The surface this antibody Fv covers is mostly loop, a mix of charged side chains and small residues, with neighboring strands and a little helix completing the site. It belongs to a phosphotyrosine protein phosphatase I domain-containing protein from Acidobacteriota. Every verdict on binding here, like every structure, comes from computation rather than measurement.

Target: MTARILFVCTGNSVRSQMAEGLARALAAPGVEVASAGTHPAGVNPLALEAMRDRGIDISAQRSKRVEDLPGEFDYVITLCDDAAQNCPTLPARRARLHWSVVDPGSAAGDEHTRRQFFHQIRDDIERRLREWLGREGLLGNAR

Starting Fv: VH: QVQLVQSGAEVKKPGASVKVSCKAFGYTFTDYPIHWVRQAPGQGLEWVGWISPYRGKTNYAQKFQGRVTMTRDTSISTAYMELSRLRSDDTAVYYCARESWSYELFDIWGQGTMVTVSS VL: DIQMTQSPSSVSASVGDRVTIACRASESIYNYVNWYQQRPGKAPQLLIYAADHLASGVPSRFSGSGSGTDFTLTINSLQPEDFATYYCQQDKSVLLTFGGGTKLEIK

This is the structural model for those sequences.
Amino acid sequence: MTARILFVCTGNSVRSQMAEGLARALAAPGVEVASAGTHPAGVNPLALEAMRDRGIDISAQRSKRVEDLPGEFDYVITLCDDAAQNCPTLPARRARLHWSVVDPGSAAGDEHTRRQFFHQIRDDIERRLREWLGREGLLGNAR
Amino acid sequence: QVQLVQSGAEVKKPGASVKVSCKAFGYTFTDYPIHWVRQAPGQGLEWVGWISPYRGKTNYAQKFQGRVTMTRDTSISTAYMELSRLRSDDTAVYYCARESWSYELFDIWGQGTMVTVSS
Amino acid sequence: DIQMTQSPSSVSASVGDRVTIACRASESIYNYVNWYQQRPGKAPQLLIYAADHLASGVPSRFSGSGSGTDFTLTINSLQPEDFATYYCQQDKSVLLTFGGGTKLEIK
């Protein structure tokens, strides 16, 4: 099964970066994954850490603007309300989806509390991805 | 096999235009941007611009604004770069290159097209 | 435009030597730096991306490092096939730029 999947959030710093990394790790061969933002702000170091703790290296991933992306996507998944409103012109051949995911980058608290929150959001995104990729027949063979 | 194949060498006079083609094989042409990079004899690489084949969106280096036009024909998986009002310092090899989705920017390059501008 | 300043412009070295090539950006570009190798008469080939990730099929004697504005390419134990010209390139901006190149010549 082939598909091209785009994850979008405002900054392309945390949620969409983690979603890209998780989807790439979980998806079947032939599934291509990208992410972008409406106002890209660089990849957040706590996102890099949370993903590394999950065993996934996203340090090569880019923070980039939606309108600079090429090609068609089969699925466009927005991860915050602002991105859903500000990304209407990008076509999706199969579906546009919206997953309202809390932005851990704006969380208050000490460093330990913020790290835990990044892990919680990462795990929430992973759970959604496994369920959705499974329904679409795009989940890879984890065994 | 994934590859980019460019049109043959061109010799032009100052003031003329040249149009170089870049045909894609072995992948879905509309999914990947095409960049153009030139190299004058004995000189370094110079980025000219890029085109997104899906929508035809372009961005050009400031130096080439007003003289370069990048187009494509999706029915034959081919990108084009046209450079007008040629000068002798436009003499260069012109490469097309594909932008990768796997973070390996410019993973596939064409063989290059020599454009010679001489009086 | 983001300017990429590469040094040295050329270097002479022997097989087995260690060579380091530097690249400086005019502003912070995070780790959005790629390195290319170009042999005479050939198209460039991607060597390193994201400052320090080896492209597929590239020997482990090549390495990259740096972030922000200062980047290096290191070649350990030079081989005859490594005598080529090397370019750094930034992709933080949609307006891409290359360094001026470093020609690596056999001594």

Binder residues are marked VH or VL, and unmarked residues are the target's. Numbering runs sequentially along each chain, not by an antibody scheme. Each mutant is made from, and compared with, the incumbent, the best design so far.

VH D31N changes a CDR-H1 aspartate that lies against Arg4, forming a salt bridge and a backbone hydrogen bond with it. The variant is a keeper, predicted to bind the target better, and becomes the incumbent. The asparagine retains only the packing. Elsewhere, VH Tyr103 picks up Arg62 and Lys64, VL Asp91 adds a backbone hydrogen bond to Arg62, and VL Tyr32 loses its bond to Ser63. The salt bridge seems dispensable, and the gain may come from these distant adjustments.

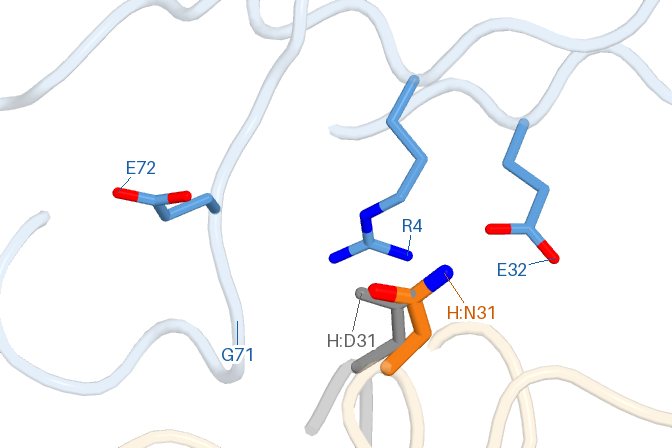
VH D31N, with the old side chain gray, the new one orange, and target residues Arg4, Glu32, Gly71 and Glu72 blue. The close-ups each come from a single predicted structure, whose polar contacts are dashed; the discussion ignores those that don't recur across predictions.

VH S52Y and VL H53K come together. The CDR-H2 serine only grazes Pro70, while the CDR-L2 histidine hydrogen-bonds to Asp57 and Ser59 and rests on Ala60. The thing to know about this pair is that it greatly weakens the predicted interaction. The mutant cannot be placed reliably on the target. Crowding by tyrosine or loss of the histidine's bonds could be responsible, but the effects cannot be separated.

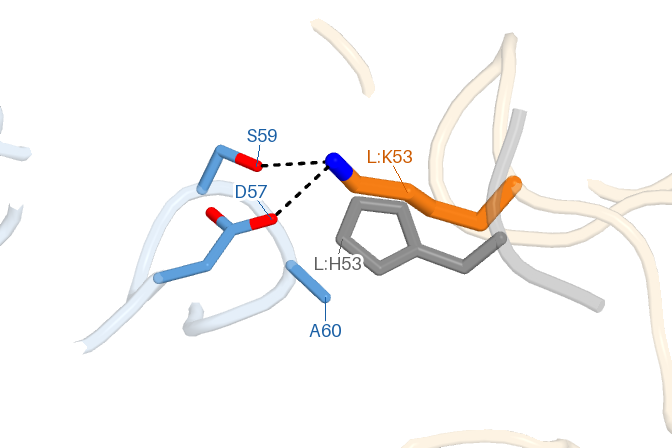
VL H53K with Asp57, Ser59 and Ala60.

VL K92L replaces a CDR-L3 lysine that has no lasting contact with the target. Predicted binding after the edit: essentially unchanged, so the lysine stays. Leucine does not engage the target either, which probably explains the tolerance. Arg62 merely trades a hydrogen bond with VL Asp91 for one with VL Asn31.

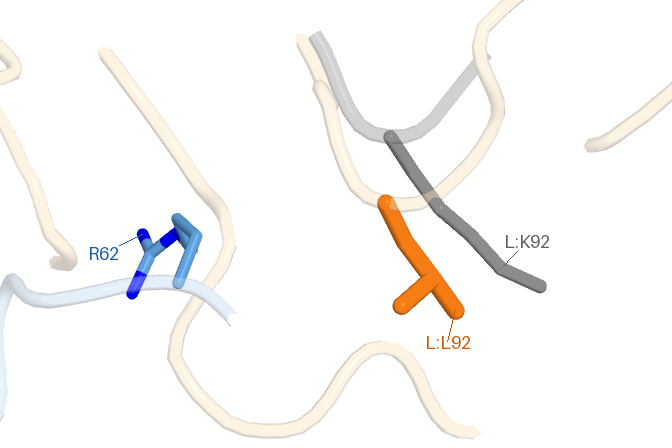
VL K92L with Arg62.

VL N31Y puts an aromatic ring where a CDR-L1 asparagine hydrogen-bonds to the backbone of Ser59. This variant is one to drop, with far worse computed binding. No dependable model of the complex emerges, though a plausible reading is that the ring is too bulky so near the target's main chain.

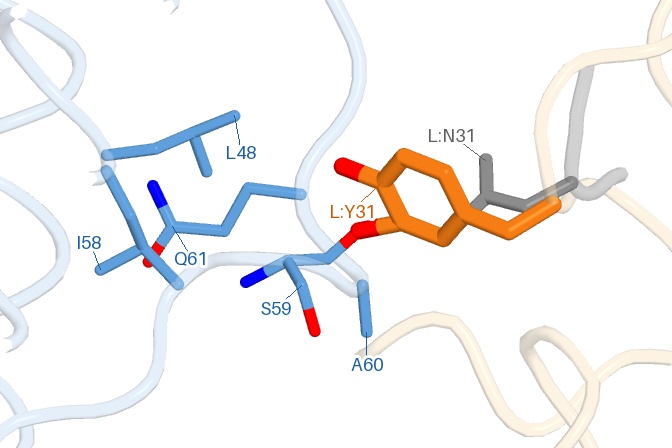
VL N31Y with Leu48, Ile58, Ser59, Ala60 and Gln61.

VL A50V enlarges a CDR-L2 alanine that sits against Ala60. The point to remember is that it sharply weakens the modelled interaction, leaving no trustworthy binding geometry. Two alanines can approach very closely, and a branched side chain may hold the surfaces apart.

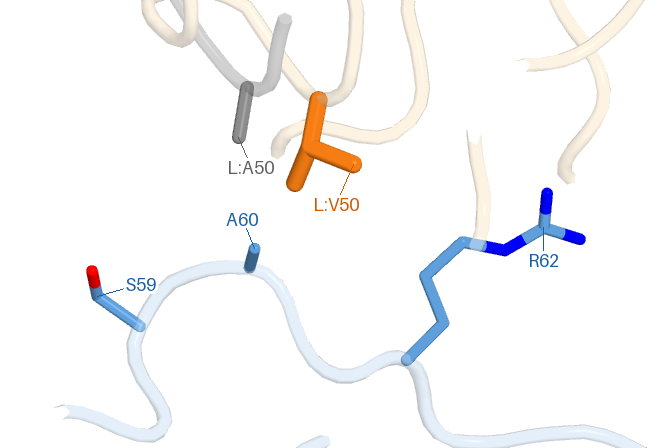
VL A50V with Ser59, Ala60 and Arg62.

VL D91E lengthens the CDR-L3 aspartate that holds Arg62 through a salt bridge and a backbone hydrogen bond. Expected binding after the edit is about the same, and the incumbent stands. Glutamate loses the hydrogen bond but keeps the salt bridge, suggesting that the flexible arginine can pair with an acid of either length.

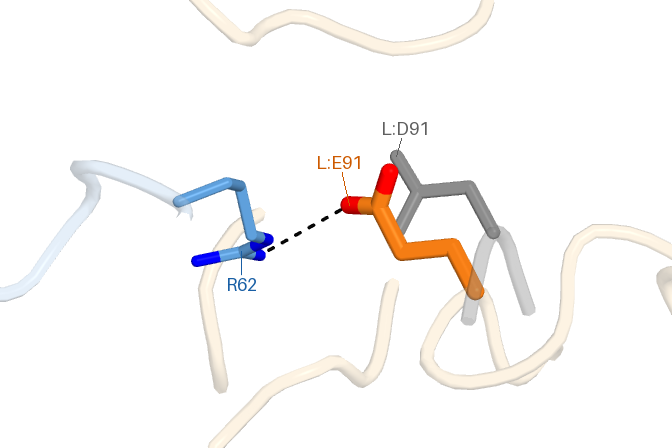
VL D91E with Arg62.

VH Y103G removes a CDR-H3 side chain that hydrogen-bonds to Glu20 and Lys64 and lies across Glu20, Ala60, Gln61 and Arg62. The variant is dropped, as it is predicted to bind far worse. Glycine only brushes Arg62. The likely cost is the loss of both the ring's broad packing and the polar bonds, perhaps with a floppier loop as well.

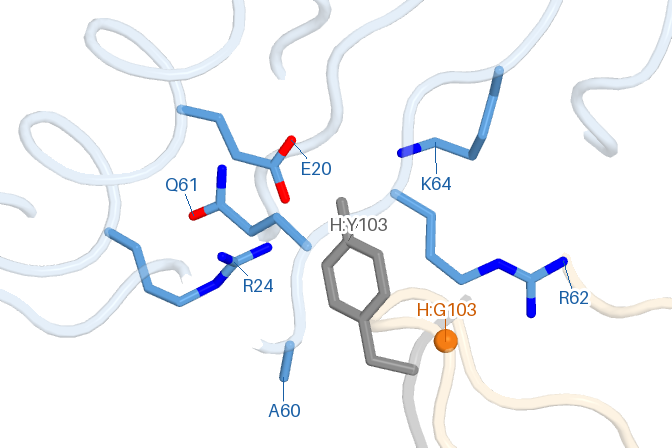
VH Y103G with Glu20, Arg24, Ala60, Gln61, Arg62 and Lys64.

VL H53M changes only the histidine that meets Asp57, Ser59 and Ala60. The thing to know is that it severely weakens the predicted interaction. The Fv's position becomes uncertain, so new contacts cannot be read. Neither methionine nor the earlier lysine reproduces a compact ring that can donate and accept hydrogen bonds, which may be what this polar patch requires.

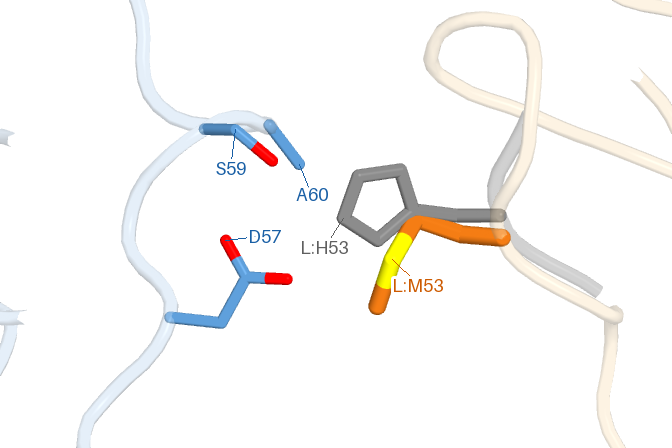
VL H53M with Asp57, Ser59 and Ala60.

VH Y54R swaps out a CDR-H2 tyrosine that covers Gly71 and Glu72 and hydrogen-bonds to the latter. Computed binding after the edit: reduced, so the tyrosine remains. Arginine covers the same residues and forms a salt bridge with Glu72, while VL Tyr32 regains Ser63 and VH Tyr103 loses its bond to Lys64. A flat ring may suit the exposed backbone at a glycine better, and a surface salt bridge often adds little.

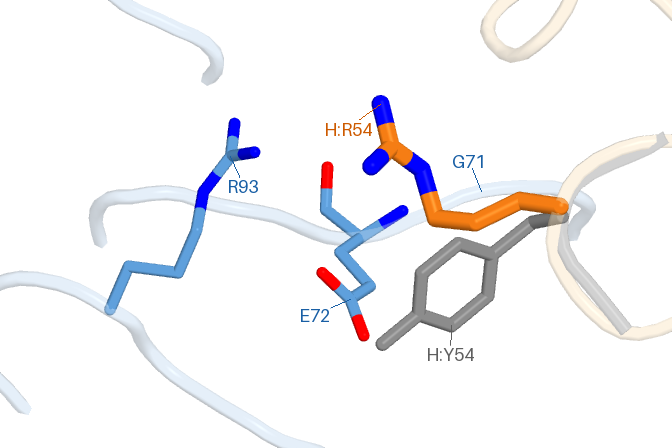
VH Y54R with Gly71, Glu72 and Arg93.

VH Y32L and VL Y32W alter the first CDR of each chain. The VH tyrosine hydrogen-bonds to Glu32, and the VL tyrosine leans on Arg62. This variant is set aside, with worse predicted binding. Tryptophan still meets Arg62, leucine just skims Pro70, and VH Thr30 gains a main-chain hydrogen bond with Gly71. The missing bond to Glu32 is a reasonable suspect, although neither edit is tested alone.

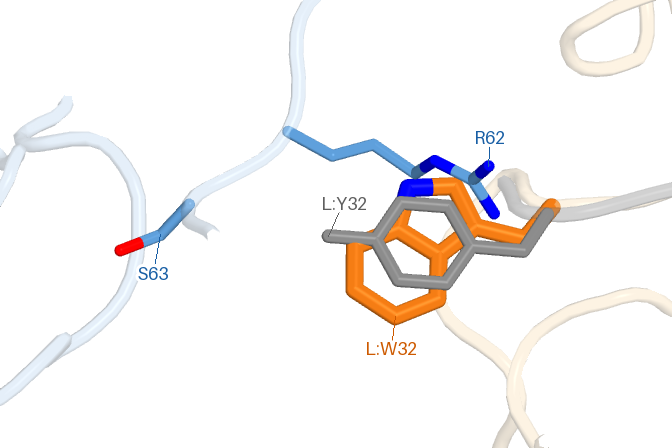
VL Y32W with Arg62 and Ser63.

VL A50D brings a charge to the alanine facing Ala60. What matters about this edit is that it greatly weakens the computed interaction, and no credible bound arrangement is found. Burying a carboxylate would be costly, but since nonpolar valine also fares badly, limited room is the simpler inference.

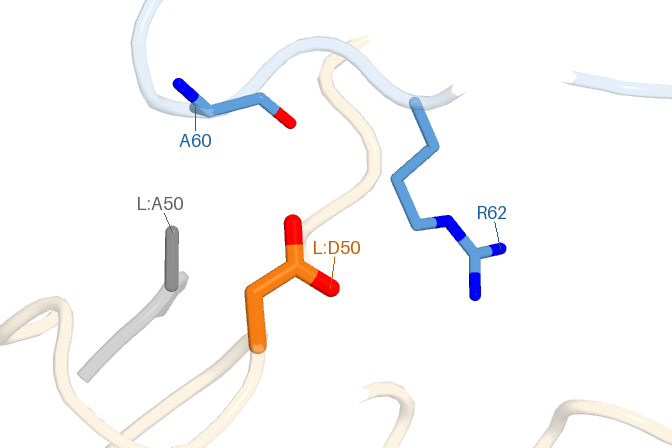
VL A50D with Ala60 and Arg62.

VH S52N gives an amide to the serine that lightly touches Pro70. Predicted binding after the edit: improved, making this mutant, which also carries VH D31N, the incumbent. Asparagine settles against Pro70 and hydrogen-bonds to the backbone of Asp68. VH Tyr54 also reaches Pro70, while VH Thr30 and VH Arg55 bond to the backbones of Gly71 and Glu67, respectively. A modestly longer polar side chain appears to close a gap along this loop.

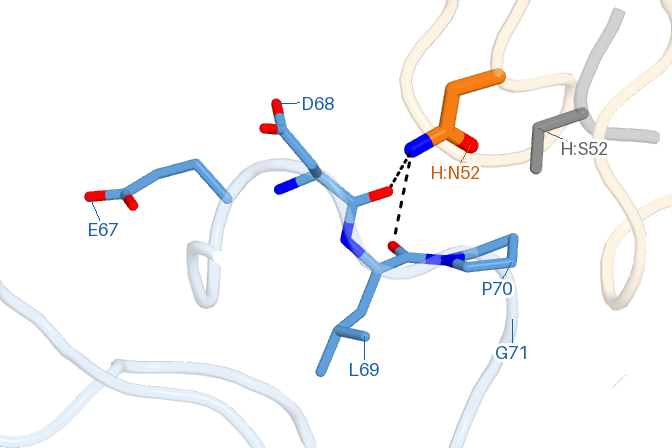
VH S52N with Glu67, Asp68, Leu69, Pro70 and Gly71.

VH P33K and VH W101F are made together. The CDR-H1 proline rests on Pro70, and the CDR-H3 tryptophan contacts Arg4, Ala34, Leu69, Pro70 and Phe73. The variant is a keeper, expected to bind better, and both edits enter the incumbent. Lysine stays on Pro70, while phenylalanine exchanges Leu69 and Pro70 for Glu32 and Val33. Hydrogen bonds form from VH Asn31 to Arg4 and Glu72 and from VH Ser102 to Arg24, as VH Arg55 releases Glu67 and VH Tyr103 leaves Glu20. The smaller ring may seat CDR-H3 closer to the strands, but the credit belongs to the pair.

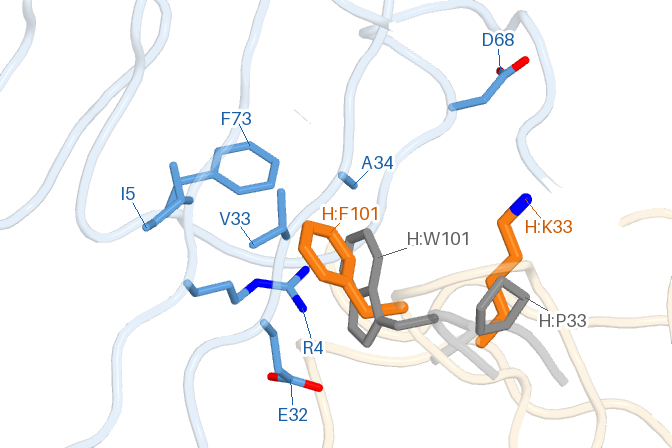
VH W101F and VH P33K with Arg4, Ile5, Glu32, Val33, Ala34, Asp68 and Phe73.

VL Y49T shortens a framework tyrosine that presses on Ala60. The thing to know about it is that the predicted interaction becomes much weaker. Threonine makes only glancing contact with Arg62. VH Tyr103 loses Arg24 and VH Asn31 loses its bond to Glu72, although VL Asp91 gains a salt bridge with Arg62. The ring probably helps position the whole Fv as well as covering Ala60.

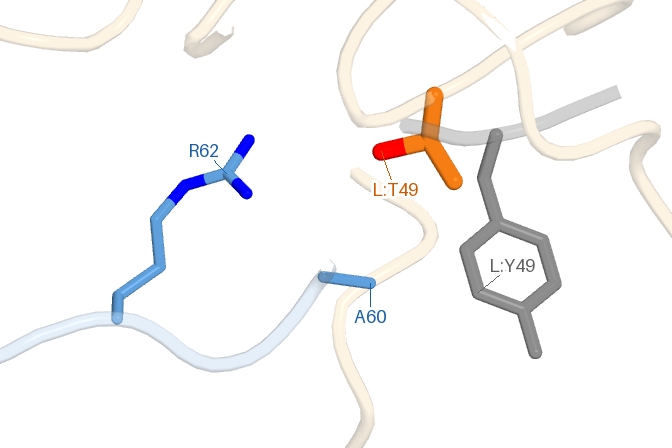
VL Y49T with Ala60 and Arg62.

VL N31Q extends the asparagine that now hydrogen-bonds to both Arg62 and the Ser59 backbone. Modelled binding after the edit is roughly unchanged, and it is not carried forward. Glutamine has no persistent contact, but new bonds to Arg62 from VH Glu104 and VL Asp91 may compensate. This suggests that tyrosine's penalty here owes more to bulk than to a lost hydrogen bond.

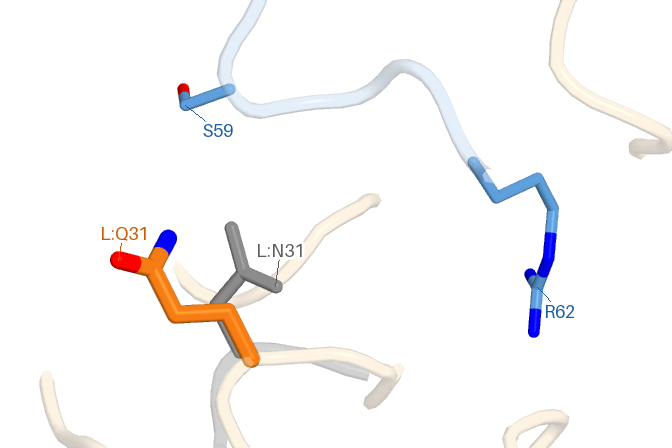
VL N31Q with Ser59 and Arg62.

VH K33Y replaces the lysine lying against Pro70. The variant is one to drop, predicted to bind worse. Tyrosine keeps Pro70 and bonds to the Asp68 backbone, and VH Tyr103 recovers Glu20 and Gln61. However, VH Ser102 loses hydrogen bonds to Arg24 and Val33, as does VH Asn31 to Glu72. The bulky ring may gain its local contact by shifting neighboring loops out of place.

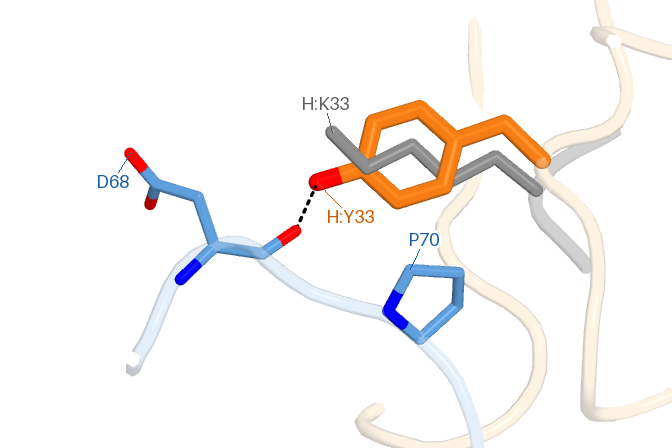
VH K33Y with Asp68 and Pro70.

The best design overall carries VH D31N, P33K, S52N and W101F with an unchanged VL. It is predicted to bind far better than the starting Fv, and its interface is modelled with confidence.

Final Fv: VH: QVQLVQSGAEVKKPGASVKVSCKAFGYTFTNYKIHWVRQAPGQGLEWVGWINPYRGKTNYAQKFQGRVTMTRDTSISTAYMELSRLRSDDTAVYYCARESFSYELFDIWGQGTMVTVSS VL: DIQMTQSPSSVSASVGDRVTIACRASESIYNYVNWYQQRPGKAPQLLIYAADHLASGVPSRFSGSGSGTDFTLTINSLQPEDFATYYCQQDKSVLLTFGGGTKLEIK

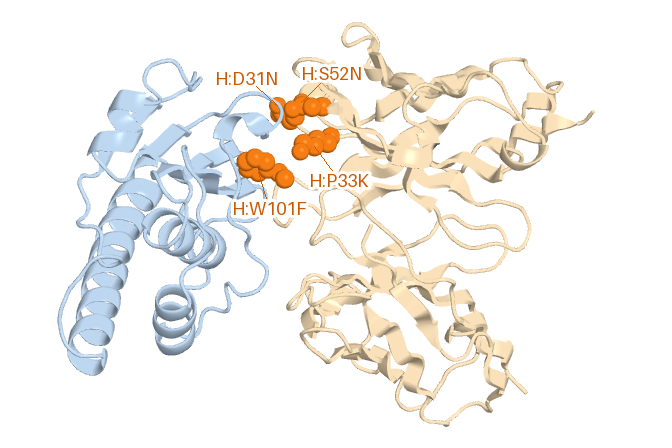
The whole final complex, with the target pale blue, the binder pale orange, and side chains that differ from the start as orange spheres.

The predictions favor a close fit around Ala60, supplied by aromatic rings at VL 49 and VH 103, a tiny side chain at VL 50, and a histidine at VL 53 that bonds to Asp57. Along Pro70 to Glu72, they favor asparagine at VH 52 and tyrosine at VH 54. Toward the strands, they prefer a neutral amide at VH 31, probably tyrosine at VH 32, and phenylalanine at VH 101 in combination with lysine at VH 33. There is more freedom near Arg62, where VL 31 accepts either amide, VL 91 either acid, and VL 92 lysine or leucine.

The changes to avoid, by the same predictions, are enlarging VL 50, replacing the VL 53 histidine with a flexible chain, stripping the rings from VL 49 or VH 103, and putting tyrosine at VL 31 or VH 33. Trading the VH 54 ring for a salt bridge is also disfavored: charged as this surface is, it appears to reward fit more than added charge pairing.